# Designing a minibinder for a NUMOD1 domain protein

## The target and its site

The target is a NUMOD1 domain-containing DNA-binding protein from *Ligilactobacillus salivarius*, and the sequence here may be just one domain of it. Every structure and binding outcome below was computed; nothing was measured, so whether any of these designs really binds is unknown.

Target sequence: MELMEAIKSLERWRPIAEWDDHINELPKSLTTAWQMILEVRKPESVKTMVSQKDIKDMVEAIQDDVPPSTVFRWYKLNYTRKNAEILGIDDVVEEYYRRTKSFYVVDTETNEIKKFANRSELARYFNRNQTTISNYINADKNVWGTRKKIYSYTIFKQRKEFKA

The site is mixed. Target helices supply acidic D57, E60 and D64 close to aromatic W74 and Y75. Strands add Y104, I113, Y151 and Y153, and basic R159, K160 and K163 line another edge.

The binder is a 68-residue minibinder that uses two helices. Changes are tried on the best design so far, called the reference, and are carried forward only if the mutant is predicted to bind better.

Starting design: SLANFSPAELALYAIYQQAISQYISKVKKYRKRFLGDDDEDDEEILAALEVFAELEERYWSDDAEEQQ

## Helix 1, from F162 to W74

Q: On the binder's helix 1, Y13 rests against the target's F162 and V27 against its W74. Does Y13F + V27A make the binder–target association less stable?

A: No, predicted stability is about the same, and the reference stays. F13 keeps the F162 contact, while A27 only grazes the target's V66 and W74. The modelled binder also shifts, and its Y23, L35 and Y59 gain contacts with the target's T70, Y75 and T80. Those gains may offset what the smaller alanine gives up.

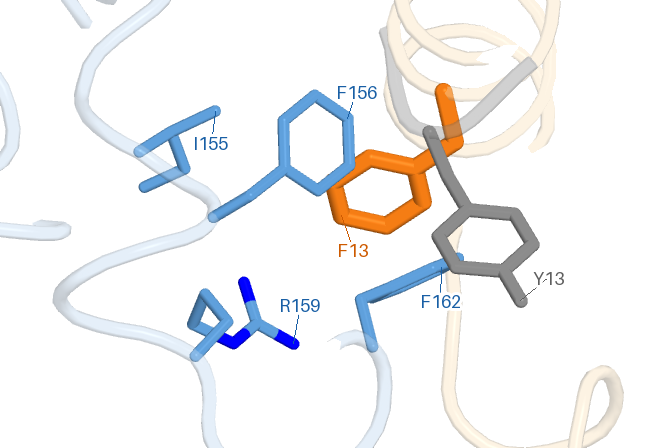
Close-up of Y13F, with the old side chain gray, the new one orange and the target's I155, F156, R159 and F162 blue. Only one of the repeated predictions is pictured each time, with dashes for its possible hydrogen bonds; the description keeps to bonds found in a majority of the models.

## Helix 2, around S69 and Y97

Q: On the binder's helix 2, the E56 side chain hydrogen-bonds to the target's S69, side chain and backbone, and also touches Y79. W60 covers the target's Y79, R81, A84, V93, E94 and Y97. Is the E56N + W60K mutant a stronger or weaker binder than the reference?

A: Weaker, by prediction, so neither change is kept. The model gives no reliable view of the new contacts. One likely factor is charge: K60 would bring a positive group near the target's R81, which is positive too.

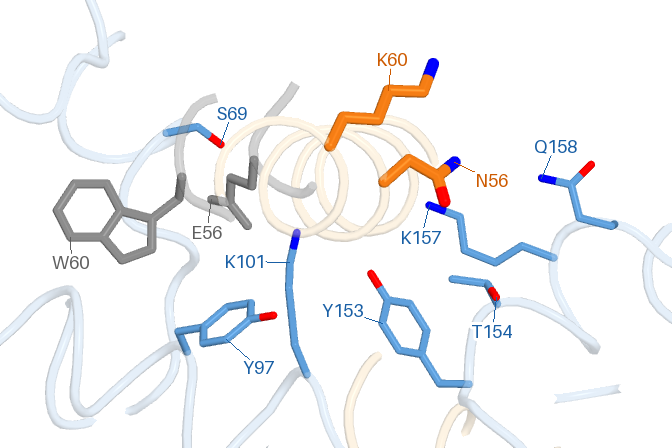
W60K and E56N laid onto the reference's pose, near the target's S69, Y97 and K101.

Q: Binder L12, on helix 1, sits against the target's Y104, I113 and Y151, and W60 is as described above. Please excuse the basic question, but what does L12F + W60T do to affinity for the target?

A: It reduces predicted affinity by a wide margin, and the reference stands. The new contacts cannot be modelled with confidence, so nothing in them explains the loss, and the two changes cannot be told apart here.

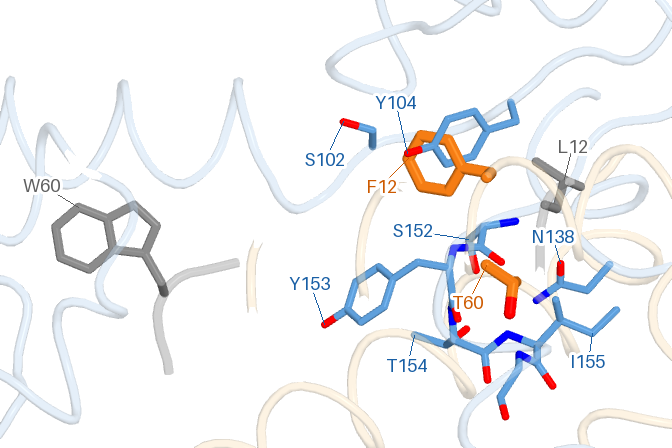
W60T and L12F laid onto the reference's pose, near the target's Y104, Y153 and F156.

## The acidic side, D57 to D64

Q: Binder Y30 touches the target's E60, A61, D64, V66 and W74 and hydrogen-bonds to D64. Binder R33 forms a salt bridge with the target's E60. Judge the Y30N + R33Y mutant: does binding to the target drop?

A: Yes, the predicted drop is large, and the reference is unchanged. No dependable contacts emerge for N30 or Y33. A probable contributor is that tyrosine has no positive charge to pair with E60.

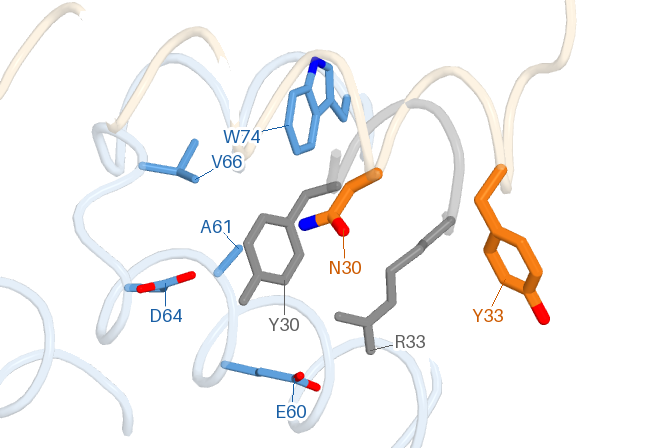
Y30N and R33Y laid onto the reference's pose, near the target's E60, D64 and W74.

Q: Binder F34 lies against the target's D57, A61, W74 and Y75, while D63, on helix 2, has no lasting contact with the target. Characterise the binding outcome of F34Y + D63N.

A: Badly impaired binding, according to the prediction; the reference holds. The model cannot place the new side chains securely. Since D63 does little at this interface, suspicion leans towards position 34, where tyrosine's added hydroxyl may suit the greasy surroundings less well than phenylalanine.

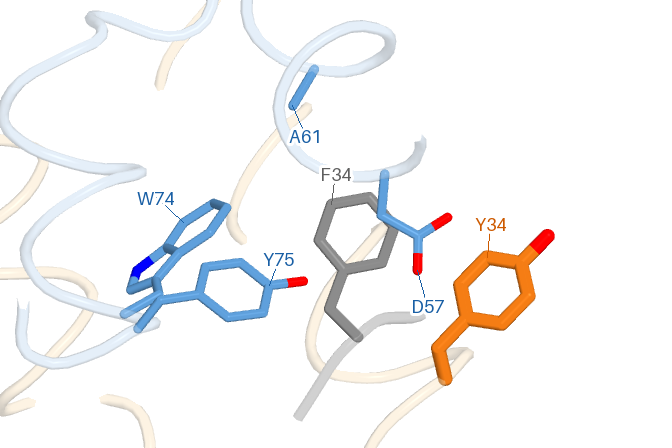
F34Y laid onto the reference's pose, near the target's D57, A61, W74 and Y75.

Q: R33 still pairs with the target's E60, and binder S61 merely brushes the target's Y97. Does R33H + S61A make the association less stable?

A: Yes, it is predicted to be much less stable, and both changes are dropped. The new contacts are again unresolved. Histidine is mostly uncharged at neutral pH, so it is probably a poorer partner for E60 than arginine.

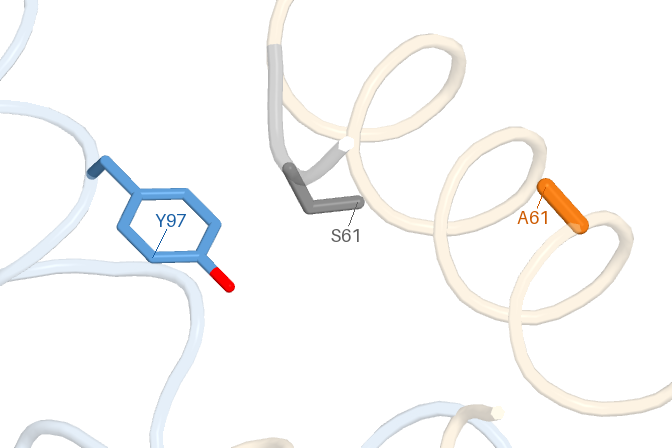
S61A laid onto the reference's pose, near the target's Y97.

Q: Binder S1 makes no lasting contact, E9 only skims the target's Y151 and R159, and R33 holds its salt bridge with E60. Is the S1N + E9N + R33S mutant a stronger or weaker binder than the reference?

A: Much weaker, as predicted, so the reference remains. No trustworthy contacts are available for the three new residues. Serine is short and uncharged and cannot replace the R33 salt bridge, which may account for part of the loss.

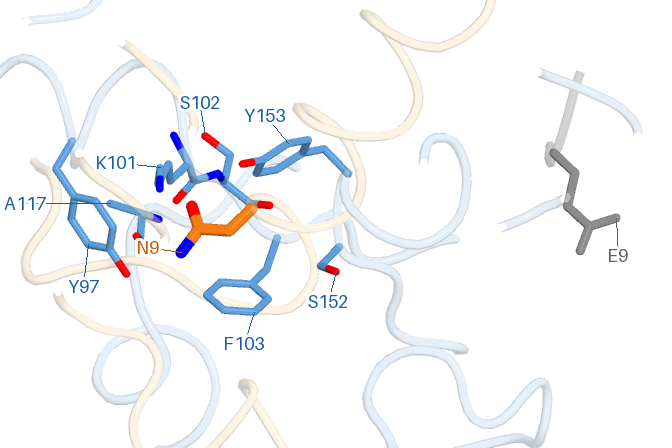
E9N laid onto the reference's pose, near the target's Y97, S102 and Y153.

## Where both helices meet the target

Q: E56 still bonds to the target's S69, and W60 still covers the surface from Y79 to Y97. What does E56Q + W60L do to affinity for the target?

A: It reduces predicted affinity, plainly though not drastically, and the reference stays. The new contacts are uncertain. Glutamine matches glutamate in size but lacks its negative charge, which may matter here, though L60 could equally be responsible.

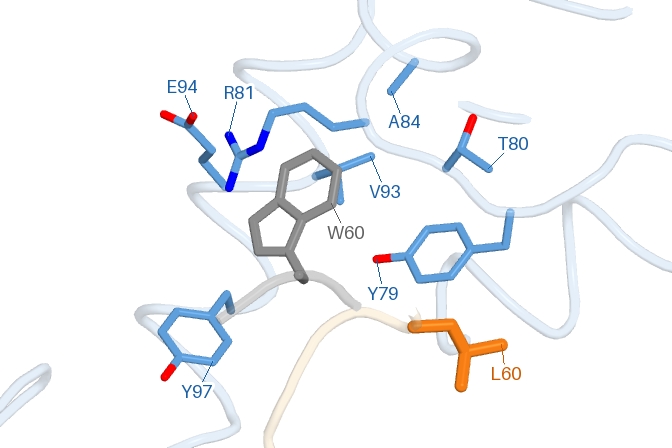
W60L laid onto the reference's pose, near the target's Y79, R81, V93 and Y97.

Q: Y30 keeps its contacts around the target's D64 and W74, while binder E50, on helix 2, just reaches the target's K157 and K163. Judge the Y30L + E50D mutant: does binding drop?

A: Yes, and the predicted drop is large; the reference is kept. The model offers no firm contacts for L30 or D50. Leucine has no hydroxyl to hydrogen-bond with D64, a plausible part of the cost.

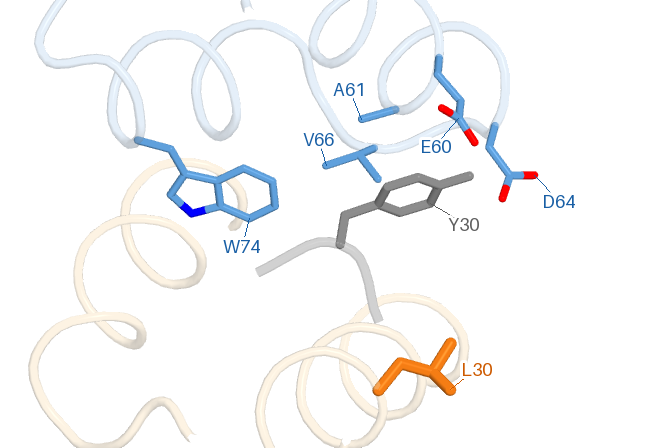
Y30L laid onto the reference's pose, near the target's E60, D64, V66 and W74.

Q: Binder L49 only lightly meets the target's P67, and W60 has its broad contact from Y79 to Y97. Characterise the binding outcome of L49F + W60A.

A: Improved binding, by prediction, so F49 and A60 join the reference. F49 now lies against the target's Y153, while A60 keeps only Y97. The binder shifts: E54 gains a salt bridge with the target's K157, and E56 touches P67 and hydrogen-bonds to Y97 through its own backbone. The larger, aromatic F49 may help, but the pair cannot be separated.

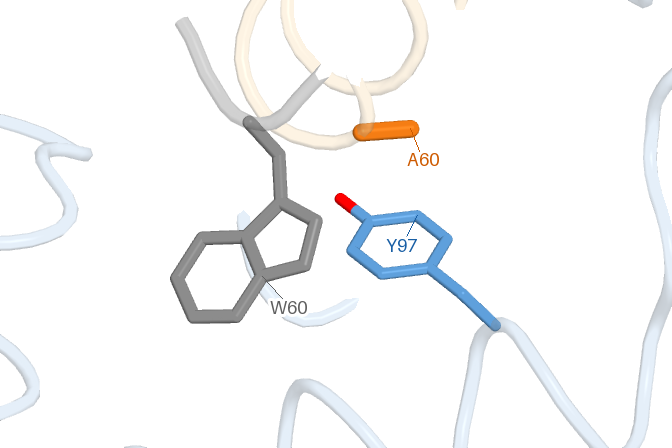
W60A, with the old binder laid onto the new pose, near the target's Y97.

## Charged contacts, from D64 to K163

Q: The binder's K26 side chain forms a salt bridge with the target's D64 and hydrogen-bonds to its backbone. A60 touches the target's Y97, and D62 comes only marginally near N118, R119, S120 and Q130. Does K26Y + A60R + D62E make the association less stable?

A: Yes, much less stable in the prediction, and the reference is retained. The new contacts cannot be read reliably. Tyrosine carries no positive charge to answer D64, which probably hurts, though R60 and E62 may contribute.

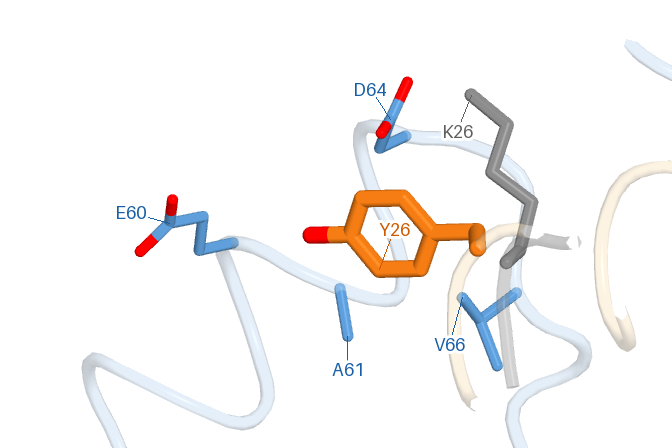
K26Y laid onto the reference's pose, near the target's E60, A61, D64 and V66.

Q: In the current reference, E50 forms a salt bridge with the target's K163. E56 touches the target's P67, S69, Y79 and Y97, and its side chain hydrogen-bonds to the last three. Is the E50Q + E56K mutant a stronger or weaker binder?

A: Far weaker, by prediction, so both glutamates stay. No clear contacts can be assigned to the new residues. Q50 is uncharged and cannot keep the salt bridge with K163, a likely part of the loss.

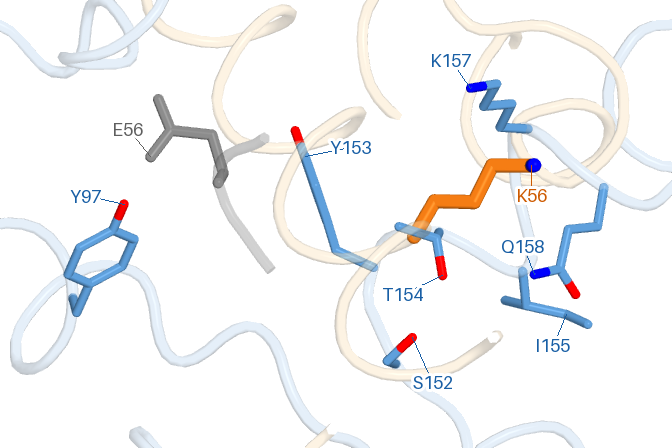
E56K laid onto the reference's pose, near the target's Y97, Y153, I155 and K157.

Q: Y13 meets the target's F162, I15 meets its Y104, and E56 has the contacts just described. What does Y13G + I15V + E56V do to affinity for the target?

A: It lowers predicted affinity greatly, and the reference is untouched. The model settles on no sure contacts for the new residues. Valine's side chain cannot hydrogen-bond to S69 as glutamate's does, one probable cause among three changes.

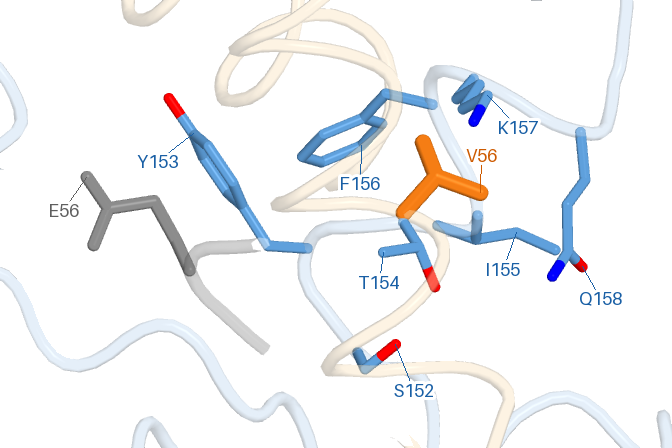
E56V laid onto the reference's pose, near the target's Y153, I155, F156 and K157.

## From F162 across to R73

Q: Binder F5, in the loop before helix 1, touches the target's E161 and F162, and F52, on helix 2, touches P67. Judge the F5L + F52D mutant: does binding drop?

A: No, it is predicted to climb, and L5 and D52 enter the reference. L5 keeps F162. D52 reaches the target's S69, T70, R73 and F156, with a hydrogen bond to T70 and a salt bridge to R73. As the binder shifts, Y16 trades F156 for Q158 and R159, and A19 gains I155, while F34 loses W74 and E54 loses K157. Pairing D52's negative charge with R73 is a reasonable explanation.

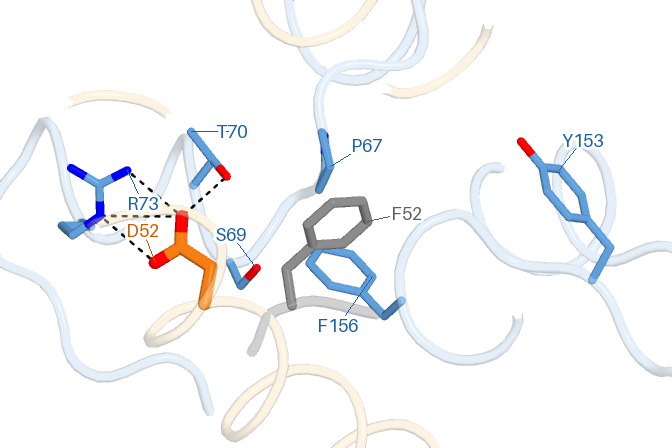
F52D near the target's P67, S69, T70 and R73.

Q: Binder Y23 touches the target's P67, T70 and I155 and hydrogen-bonds to T70, while E66 forms a salt bridge with K101. Characterise the binding outcome of Y23A + E66Q.

A: Impaired binding, in the prediction, so the reference stays. Neither new residue holds a lasting contact. The binder shifts, E9 gains a salt bridge with the target's R159, and Y16 and A19 lose their recent gains. Alanine is too small and nonpolar to do Y23's work, which may explain part of the drop.

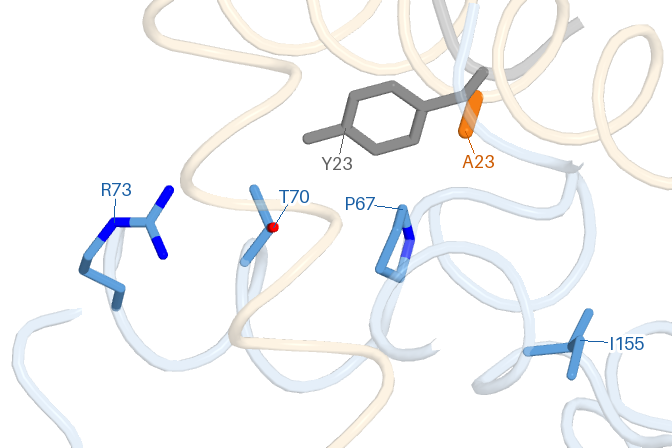
Y23A near the target's P67, T70, R73 and I155.

## The basic edge, R159 and K163

Q: Binder A19 touches the target's I155, E50 forms salt bridges with R159 and K163, and Q67, near the end of the chain, is only just in reach of Q130. Does A19S + E50D + Q67E make the association less stable?

A: No, it is predicted to become more stable, and all three changes are carried forward. S19 keeps I155 and adds a hydrogen bond to the target's Q158. D50 holds both salt bridges, E67 has only a marginal contact with R119, and L12 now reaches Y153. The new S19 bond may help, but no single change can be credited.

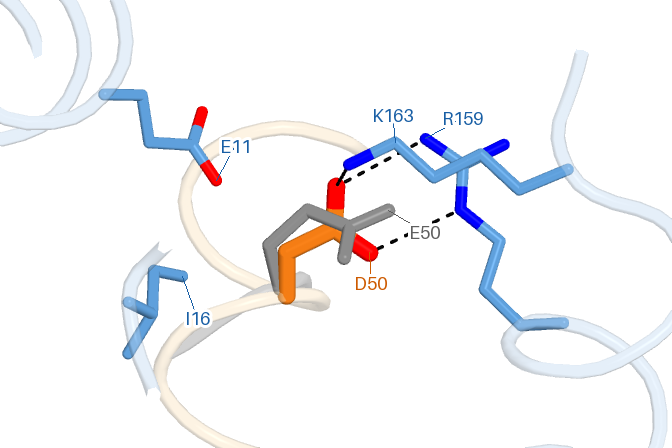
E50D, with the old binder laid onto the new pose, near the target's R159 and K163.

Q: Binder R31 lies against the target's W74, although R73, also positive, is close. F34 touches the target's D57 and E60, and D50 bridges to R159 and K163. Is the R31K + F34G + D50E mutant a stronger or weaker binder than the reference?

A: Much weaker, by prediction, and the reference is kept. None of the new residues makes a lasting contact. The binder shifts, and L12, Y16 and S19 lose their contacts with the target's Y153, Q158 and I155. Glycine has no side chain to replace F34, a likely contributor.

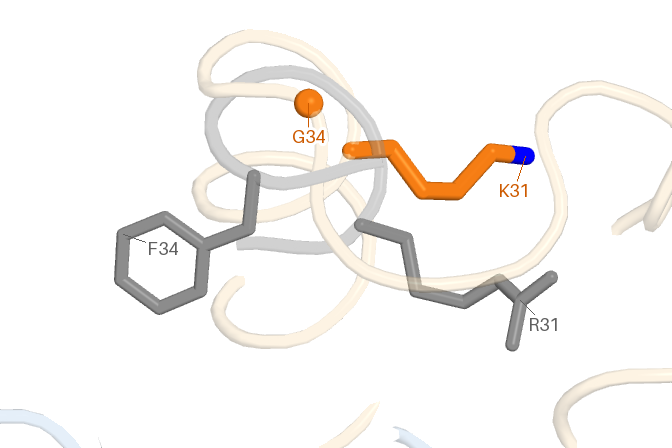
F34G and R31K, with the old binder laid onto the new pose and no target residue close enough to be drawn.

## Helix 1 over the strands

Q: Binder A8 touches the target's N111. L12 touches Y104, I113, Y151, Y153 and F162, and A47, on helix 2, has no lasting contact. What does A8M + L12F + A47K do to affinity for the target?

A: It leaves predicted affinity about where it was, so the reference does not change. M8 moves to the target's V106, F12 keeps all of L12's contacts and adds V106, and K47 still finds no partner. S19 loses its hydrogen bond to Q158, which may cancel the gain.

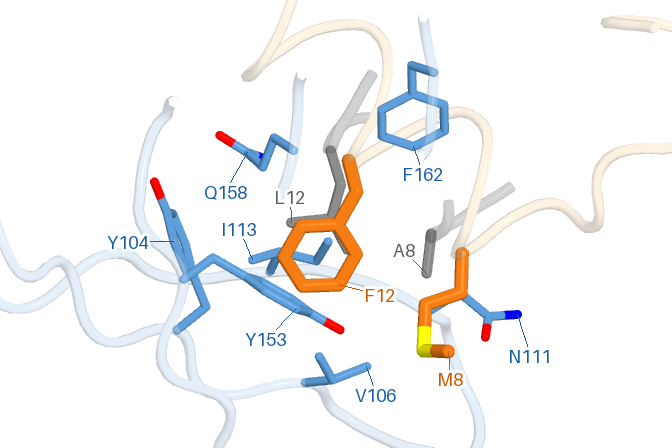
L12F and A8M near the target's Y104, V106, N111 and F162.

## What this target wants from a binder

The best design overall is the last reference, carrying F5L, A19S, L49F, E50D, F52D, W60A and Q67E. It is predicted to bind far better than the start.

Final design: SLANLSPAELALYAIYQQSISQYISKVKKYRKRFLGDDDEDDEEILAAFDVDAELEERYASDDAEEEQ

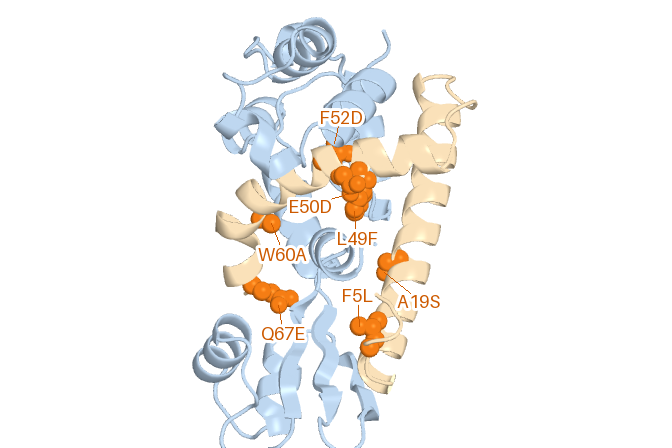
The whole final complex, with the target pale blue, the binder pale orange and the side chains that differ from the start as orange spheres.

The predictions favor positive charge on helix 1 facing the target's acidic side. R33 pairs with E60, and mutants with Y, H or S there all fare far worse, always alongside other changes. K26 pairs with D64, and its one replacement, also in company, fares far worse. Nearby, Y30 and F34 seem to need their own aromatic side chains: N or L at 30, and Y or G at 34, appear only in mutants that lose heavily.

Helix 2 is favored with negative charge. E56 serves S69, and N, Q, K and V there all come with losses, though never alone. D52 suits R73, and D50 suits R159 and K163.

Along the rest of helix 1, Y23 looks worth keeping, and S19 can bond to Q158. Position 13 tolerates Y or F against F162, and position 12 accepts L or F over the strands, at least in the final background.

Position 60 allows no simple rule. Alanine arrives in an improved pair with F49, yet K, T, L and R all appear in weaker mutants. The safest reading is to avoid stripping charge from the salt bridges or side chains from the aromatic contacts, and to test paired changes singly before trusting either one.